# An antibody Fv against the repressor AseR

The surface covered by this antibody Fv was a largely helical face of AseR, a helix-turn-helix transcriptional repressor from Gammaproteobacteria. It mixed hydrophobic side chains with several arginines and was bordered by loops and a strand. Every structure and outcome described here was computed, and none came from a binding experiment.

Target sequence: MDARSTVPEYEIDEPSAGFSPIVLFRALSDELRLITLLLIRRERELCVCELTEAFEVSQPKVSRHLAILRDTGLVATERRGQWVYYSINPDLPAWVLRVLDETAAHNEALIQSPLAKLGALAERSAPRCS

Starting Fv: VH: EVQLVESGGGLVQPKGSLKLSCAASGFTFDDYGMNWVRQAPGKGLEWVARIFSKELDYVTYYADSVKDRFTISRDDSQSMLYLQMNNLKTEDTAMYYCVRMDSSYWGQGTSVTVSS VL: DIQMTQSPASLSASVGETVTITCRASGNINNRLAWFQQKQGKSPQLLVYNANNLADGVPSRFSGSGSGTQYSLKINSLQPEDFGSYYCQHILNIPSTFGGGTKLEIK

Predicted starting complex, target first:
């Protein structure tokens, strides 16, 4: 018997399984989405334009991955004027947050370049998202 | 312009089956999860089922009231969302709405009546 | 699971009045709450997302507020087109439960 064949089905009425592991690991399996989550976790919140600048990729590509992350419930959004800010969903189960935190603790090199670009953006004294 | 158009509703007998469709346009359907939400006559809104995008492995969830009777599915090549409803009961009588997962866009609904 | 308790179930008011509808969650939902308006015979429309952000095209007389477990939708200076049903929804991973609704009727 394959142990993976006994994984419980994720139903809305299963309170102990409030977040699907399959959804989590599929979301994390893309490098851009993983780095995005780790950056947001560290910075507490980031907006679309900051992420676009940090990754130096097209805004449509960033927006596609943010839509996927929002659908998972891993991130929450807040519009402030013209900007949308993304934060880690504070209602995530502790085990999900631990996956993110353990990944960050053991893979600091993943976010070094985008962090440096965020730092450079802040030093320009211009609004990051304006 | 984003549009969601449901179809396939109608009158059906108890224990019967029906398949609802929702045609999506005006956005990149492949990138979004989708929901079905229903509203019984004179009643409030009830979430029915959810399906995630291909990138999230098409994971599905169902309300208890429809579990094992309803199946949500999608065809990304045609930008279509489906709800297969089996073993229908009179309490399944409702307007059924196709809803994008961010809740920003709702279809106009398709009516299902389960009556002998 | 988070239960959403919406009150009042119905409310009568006159054009020009200000009304408030409340929604209480059984646990902290950290502003992951949306408000919807449903006019007679039509599908629901998003009014407010993330507790206090107006959706595109929604008049500024609508406002959402709250935090933690307690949330409110306020409608200033009611207009004839504002009568109908209002729903809150907890927009978290699973389940995505709705409040029981509030029917806003003309007095």
């Amino acid at each position: 018997m394959d142990a993976r064949s006994t994984v419980p089905e994720y139903e809305i009425d299963e309170p102990s399984a409030g977040f699907s592991p399959i959804v989590l690991f599929r979301a994390l399996s893309d490098e851009l989405r993983l780095i995005t989550l780790l950056l947001i976790r560290r910075e507490r919140e980031l907006c679309v334009c900051e992420l676009t600048e940090a990754f130096e990729v097209s805004q449509p590509k960033v927006s596609r991955h943010l839509a996927i992350l929002r659908d998972t419930g891993l991130v929450a959004t807040e519009r402030r004027g013209q900007w949308v800010y993304y934060s880690i969903n504070p209602d995530l189960p502790a085990w999900v947050l631990r996956v993110l935190d353990e990944t960050a603790a053991h893979n600091e090199a993943l976010i070094q370049s985008p962090l440096a670009k965020l730092g450079a953006l802040a030093e320009r004294s211009a609004p990051r998202c304006s | 312009e984003v549009q969601l158009v449901e179809s396939g509703g109608g009158l059906v007998q108890p224990k019967g089956s029906l398949k609802l469709s929702c045609a999506a346009s005006g956005f990149t359907f492949d990138d979004y999860g989708m929901n079905w939400v229903r509203q019984a006559p004179g009643k409030g809104l009830e979430w029915v089922a959810r399906i995630f995008s291909k990138e999230l492995d098409y994971v599905t969830y169902y309300a208890d009231s429809v579990k094992d009777r309803f199946t949500i599915s999608r065809d990304d090549s045609q930008s279509m969302l489906y709800l297969q409803m089996n073993n229908l009961k009179t309490e399944d009588t409702a307007m059924y709405y196709c809803v994008r997962m961010d809740s920003s866009y709702w279809g106009q609904g398709t009516s299902v009546t389960v009556s002998s | 699971d988070i239960q959403m308790t919406q009150s009042p179930a119905s409310l009568s008011a006159s054009v020009g009045e200000t009304v408030t509808i409340t929604c209480r969650a059984s646990g902290n939902i950290n502003n992951r709450l949306a408000w919807f308006q449903q006019k007679q015979g039509k599908s629901p429309q998003l009014l407010v997302y993330n507790a206090n952000n107006l959706a595109d095209g929604v008049p500024s007389r609508f406002s959402g507020s709250g935090s933690g477990t307690q949330y409110s939708l306020k409608i200033n200076s009611l207009q004839p087109e504002d009568f109908g049903s209002y729903y809150c929804q907890h927009i978290l991973n699973i389940p995505s439960t709705f409040g029981g609704g509030t029917k806003l009727e003309i007095k």

Residues are numbered sequentially along each chain, not by an antibody convention. Each step was compared with the parent sequence, meaning the best design up to that point.

## The heavy chain against the helices

The first step changed heavy-chain glycine 33 to asparagine, and was predicted to be severely damaging. In the parent sequence, this CDR-H1 glycine made a backbone hydrogen bond to the target's Asp71. The variant could not be placed on the target with confidence, so its contacts are unknown. Such a close backbone approach may leave little room for a side chain.

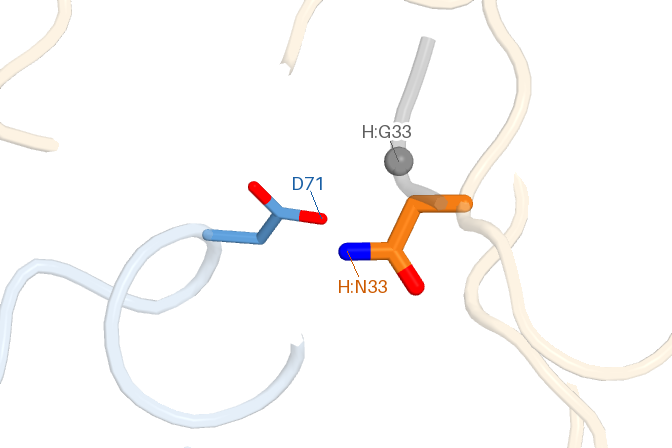
Heavy-chain glycine 33 to asparagine beside Asp71, with the old residue in gray, the new one in orange and the target in blue. Each close-up shows one of several predicted models, with close polar atoms joined by dashes; only those that persist from model to model count as bonds in the text.

Mutating heavy-chain leucine 56 to lysine was predicted to destabilize the complex greatly. From CDR-H2, the leucine had nestled among the target's Arg26, Ala27, Ile68 and Thr72, and no reliable binding mode emerged without it. Lysine would probably bring a positive charge into a mostly nonpolar site, right beside an arginine.

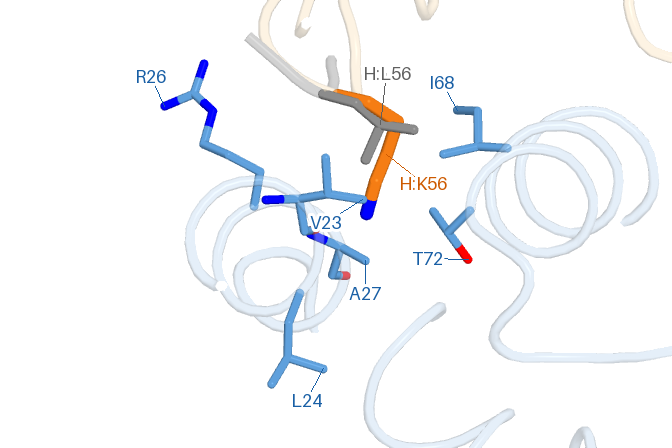
Heavy-chain leucine 56 to lysine, with the variant laid onto the earlier pose among target Val23, Leu24, Arg26, Ala27, Ile68 and Thr72.

Next door, heavy-chain glutamate 55 to phenylalanine was expected to reduce affinity sharply. Although close to the target's like-charged Asp30, the glutamate had formed salt bridges with Arg33 and Arg64 and rested against Ile68. The variant's placement was again too uncertain to interpret, but a bulky, neutral ring seems a poor partner for these arginines.

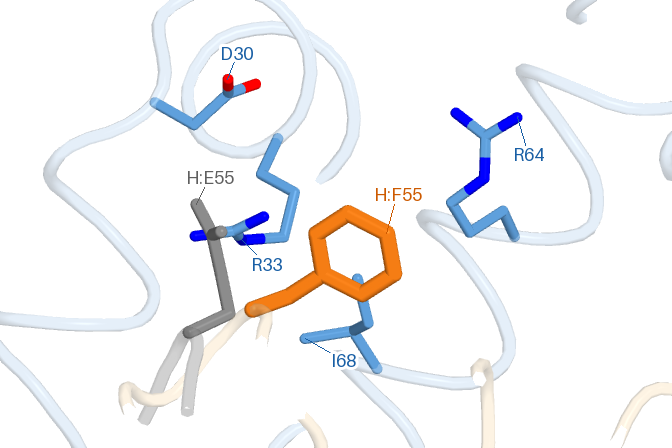
Heavy-chain glutamate 55 to phenylalanine, with target Asp30, Arg33, Arg64 and Ile68.

## The light-chain side of the interface

Changing light-chain proline 95 to tyrosine was predicted to be advantageous. Neither residue made a lasting contact with the target. Its CDR-L3 neighbors did, however: Asn93 gained a hydrogen bond to the backbone of the target's Ser20, and both Asn93 and Ile94 now packed against that serine. Replacing the proline may have let the loop settle differently. Tyr95 was carried forward.

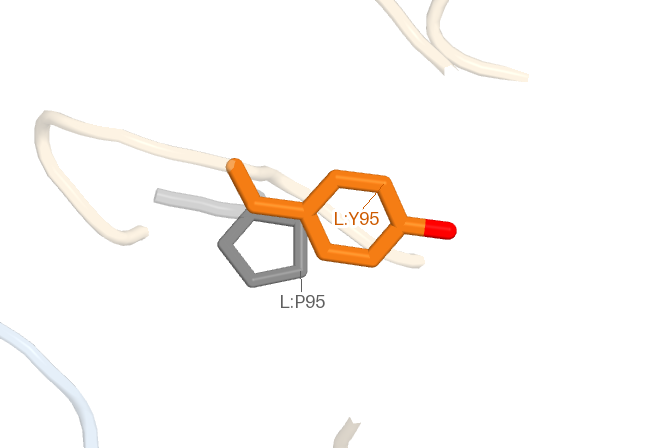
Light-chain proline 95 to tyrosine, with the old binder laid onto the new pose and no target residue near enough to draw.

In the framework, light-chain tyrosine 49 to phenylalanine was predicted to be tolerated, with essentially no change. The tyrosine had only grazed the target's Thr77 and Glu78, and phenylalanine still brushed Thr77, so the hydroxyl apparently mattered little. Elsewhere, heavy-chain Val59 met the target's Ile22, while heavy-chain Tyr32 left Ala67. The parent sequence was retained.

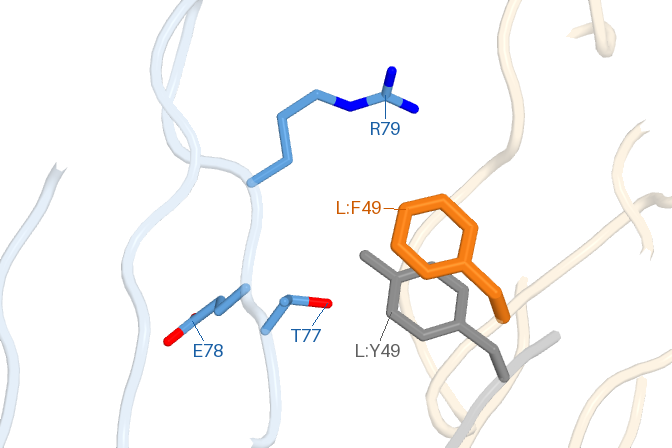
Light-chain tyrosine 49 to phenylalanine near target Thr77, Glu78 and Arg79.

## CDR-H2 and CDR-L1

The next step combined heavy-chain glutamate 55 to aspartate with light-chain asparagine 30 to tryptophan, and was expected to enhance affinity. The shorter acid stopped packing against the target's Arg33, but kept the salt bridges to Arg33 and Arg64, the contact with Ile68 and the proximity to Asp30.

In CDR-L1, the asparagine had packed only on the target's Asp91. Tryptophan spread across Gly18, Phe19, Asp91, Leu92 and Pro93, and made a backbone hydrogen bond to Asn89. Light-chain Ile94 also reached Phe19, while Asn93 lost its packing on Ser20. A broad ring bridging these loops is an attractive explanation, but neither mutation was tried alone, so the credit cannot be divided. Both entered the parent sequence.

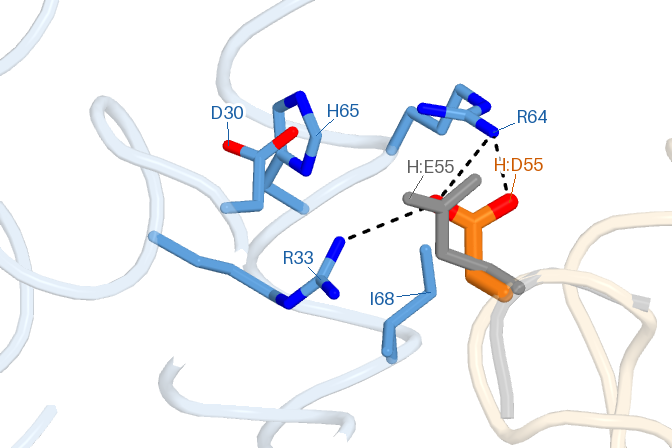
Heavy-chain glutamate 55 to aspartate, with target Asp30, Arg33, Arg64, His65 and Ile68.

Heavy-chain leucine 56 to glutamine was predicted to destabilize the complex. Glutamine lay against the target's Val23 and hydrogen-bonded to its backbone, but gave up the leucine's packing on Arg26, Ala27, Ile68 and Thr72. The light chain gained contacts with Thr77 and Ser20, though its Trp30 lost Gly18, Phe19 and Asn89. Taken with the lysine variant, this suggested that position 56 needed hydrophobic packing, and leucine stayed.

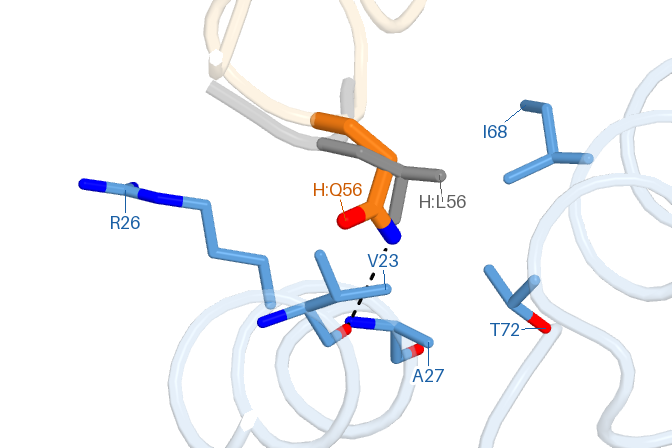
Heavy-chain leucine 56 to glutamine among target Val23, Arg26, Ala27, Ile68 and Thr72.

With heavy-chain phenylalanine 52 to tyrosine, affinity was expected to fall. Both rings packed on the target's Val23, and the only contact lost was the backbone hydrogen bond from light-chain Trp30 to Asn89. The local contacts did not explain the result, and the mutation was dropped.

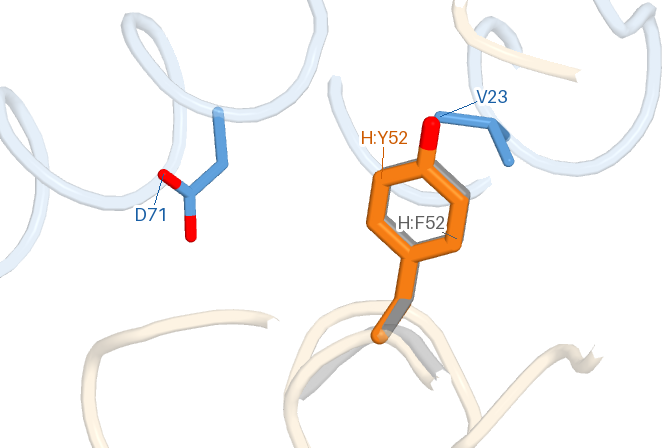
Heavy-chain phenylalanine 52 to tyrosine, with target Val23 and Asp71.

## Around the target's Arg70 and Thr72

Heavy-chain tyrosine 32 to asparagine, made together with light-chain arginine 32 to serine, was predicted to be tolerated, without a clear gain. The heavy-chain position traded packing on the target's Ala67 for a hydrogen bond to Arg70. The light-chain arginine had bonded to the Arg70 backbone and packed on Gly73, whereas serine merely skimmed Asn89. Heavy-chain Asp102 gained a salt bridge to Arg70, which also came near the like-charged heavy-chain Arg100. Gains and losses may have balanced, and neither mutation was kept.

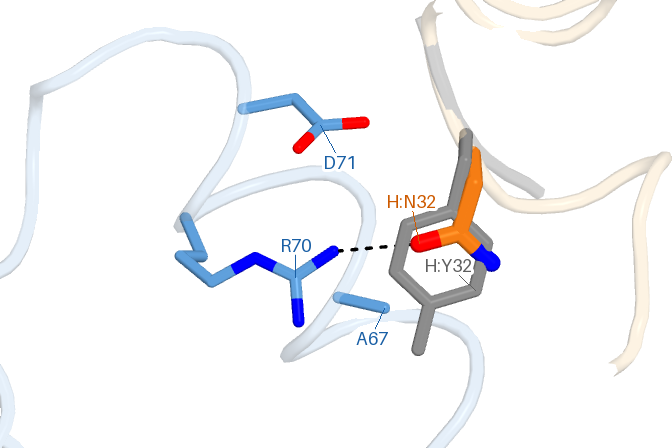
Heavy-chain tyrosine 32 to asparagine beside target Ala67, Arg70 and Asp71.

Light-chain asparagine 93 to tyrosine was predicted to be highly damaging. The asparagine had packed on the target's Phe19 and hydrogen-bonded to the backbones of Gly18, Ser20 and Thr72. Tyrosine packed more widely, reaching Val23, and kept the Gly18 and Thr72 bonds, but lost the one to Ser20. Light-chain Ile94 also came away from Phe19 and Ser20. The larger ring probably disturbed a close fit between the loops, and asparagine remained.

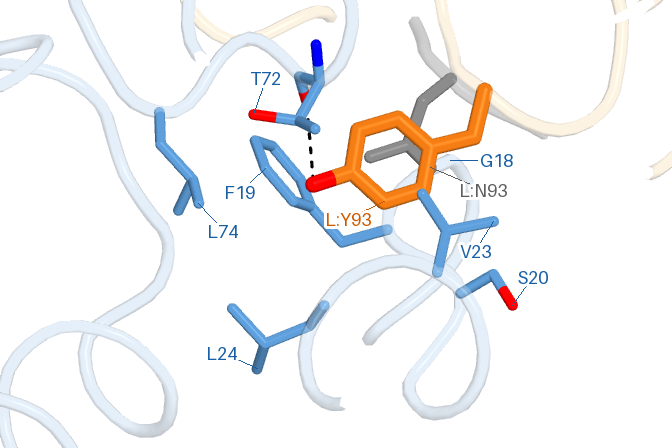
Light-chain asparagine 93 to tyrosine among target Gly18, Phe19, Ser20, Val23, Leu24, Thr72 and Leu74.

## The target's Arg26 and N-terminal loop

Mutating heavy-chain aspartate 57 to glycine was predicted to stabilize the complex. The aspartate had packed against the target's Arg26 and formed a salt bridge with it, while glycine scarcely reached it. Meanwhile, heavy-chain Val59 came to rest on Ile22. An exposed salt bridge can be worth little, and glycine may have allowed CDR-H2 a more comfortable conformation. Gly57 joined the parent sequence.

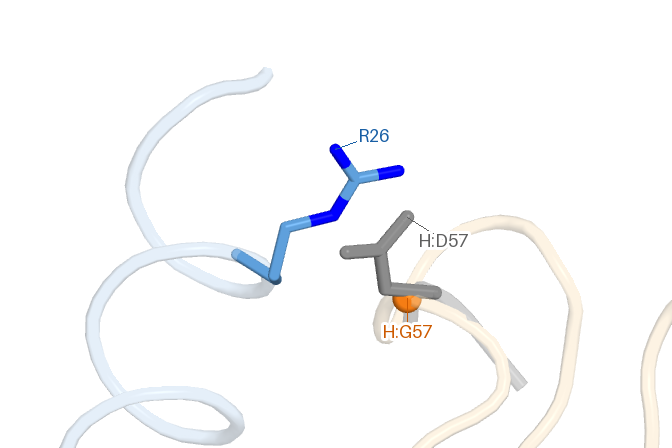
Heavy-chain aspartate 57 to glycine beside target Arg26.

Pairing heavy-chain tyrosine 32 to proline with heavy-chain glycine 57 to asparagine was expected to reduce affinity greatly. Proline lost the packing on the target's Ala67 and only brushed Asp71, while asparagine restored packing on Arg26. Heavy-chain Phe52 gained contact with Asp71, but Val59 and Tyr61 lost their packing on Ile22 and Ser20, respectively. Either mutation could have strained its loop, so the blame could not be assigned, and both were discarded.

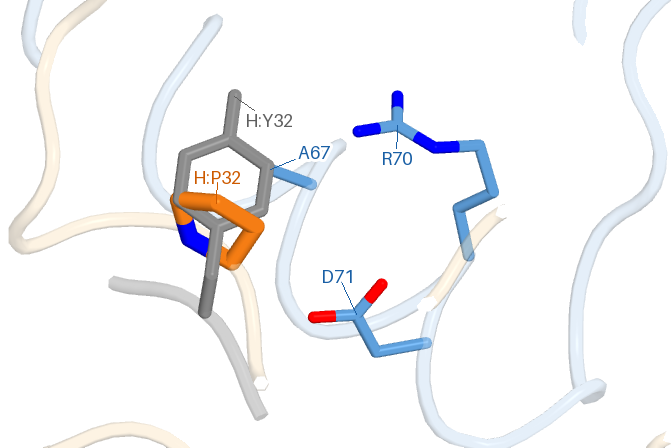
Heavy-chain tyrosine 32 to proline, with target Ala67, Arg70 and Asp71.

For light-chain isoleucine 94 to tyrosine, the prediction was of essentially unchanged affinity. Both side chains covered the target's Gly18, Phe19 and Ser20, but light-chain residues 93 and 94 lost their backbone hydrogen bonds to Gly18. Light-chain Trp30 and Asn93 gained packing on Ala17 and Ser20, while heavy-chain Val59 and Tyr61 lost theirs on Ile22 and Ser20. The site seemed to accept extra bulk without rewarding it, and isoleucine was retained.

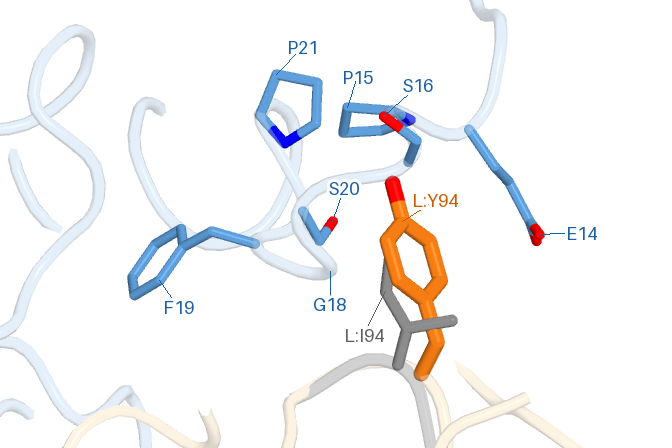
Light-chain isoleucine 94 to tyrosine along target Glu14, Pro15, Ser16, Gly18, Phe19, Ser20 and Pro21.

Heavy-chain glycine 57 to leucine was predicted to be damaging. Leucine packed on the target's Arg26, but heavy-chain Val59 lost Ile22. Aspartate, asparagine and leucine had all contacted Arg26 in designs that fared worse than the glycine one, suggesting that room or backbone freedom mattered more here. Glycine stayed.

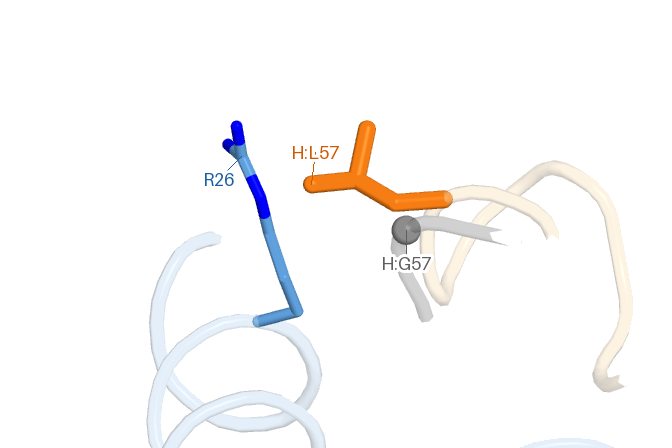
Heavy-chain glycine 57 to leucine beside target Arg26.

## The whole interface

The best design carried heavy-chain Asp55 and Gly57 with light-chain Trp30 and Tyr95. It was expected to bind far more strongly than the starting Fv, and its interface was modelled with confidence.

Final Fv: VH: EVQLVESGGGLVQPKGSLKLSCAASGFTFDDYGMNWVRQAPGKGLEWVARIFSKDLGYVTYYADSVKDRFTISRDDSQSMLYLQMNNLKTEDTAMYYCVRMDSSYWGQGTSVTVSS VL: DIQMTQSPASLSASVGETVTITCRASGNIWNRLAWFQQKQGKSPQLLVYNANNLADGVPSRFSGSGSGTQYSLKINSLQPEDFGSYYCQHILNIYSTFGGGTKLEIK

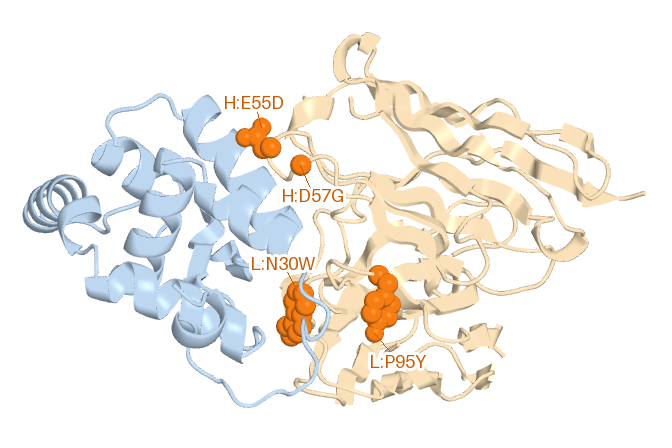
The final complex, with the target in pale blue, the binder in pale orange and the side chains that differ from the start as orange spheres.

On the heavy chain, the predictions favored an acid at 55 facing the target's Arg33 and Arg64, a hydrophobic leucine at 56 between the helices, and phenylalanine at 52 against Val23. They preferred glycine at 33, whose backbone met Asp71, and at 57, even at the cost of a salt bridge.

On the light chain, they favored a compact, hydrogen-bonding asparagine at 93 and tyrosine over proline at 95. Tryptophan at 30, spanning the target's Phe19 and Pro93 loops, was favored in combination with heavy-chain Asp55. Light-chain positions 49 and 94 were more forgiving.

The changes to avoid, by these predictions, were polar or charged residues at heavy-chain 56, an aromatic ring at heavy-chain 55 or light-chain 93, a hydroxyl on heavy-chain Phe52, and side chains on the interface glycines.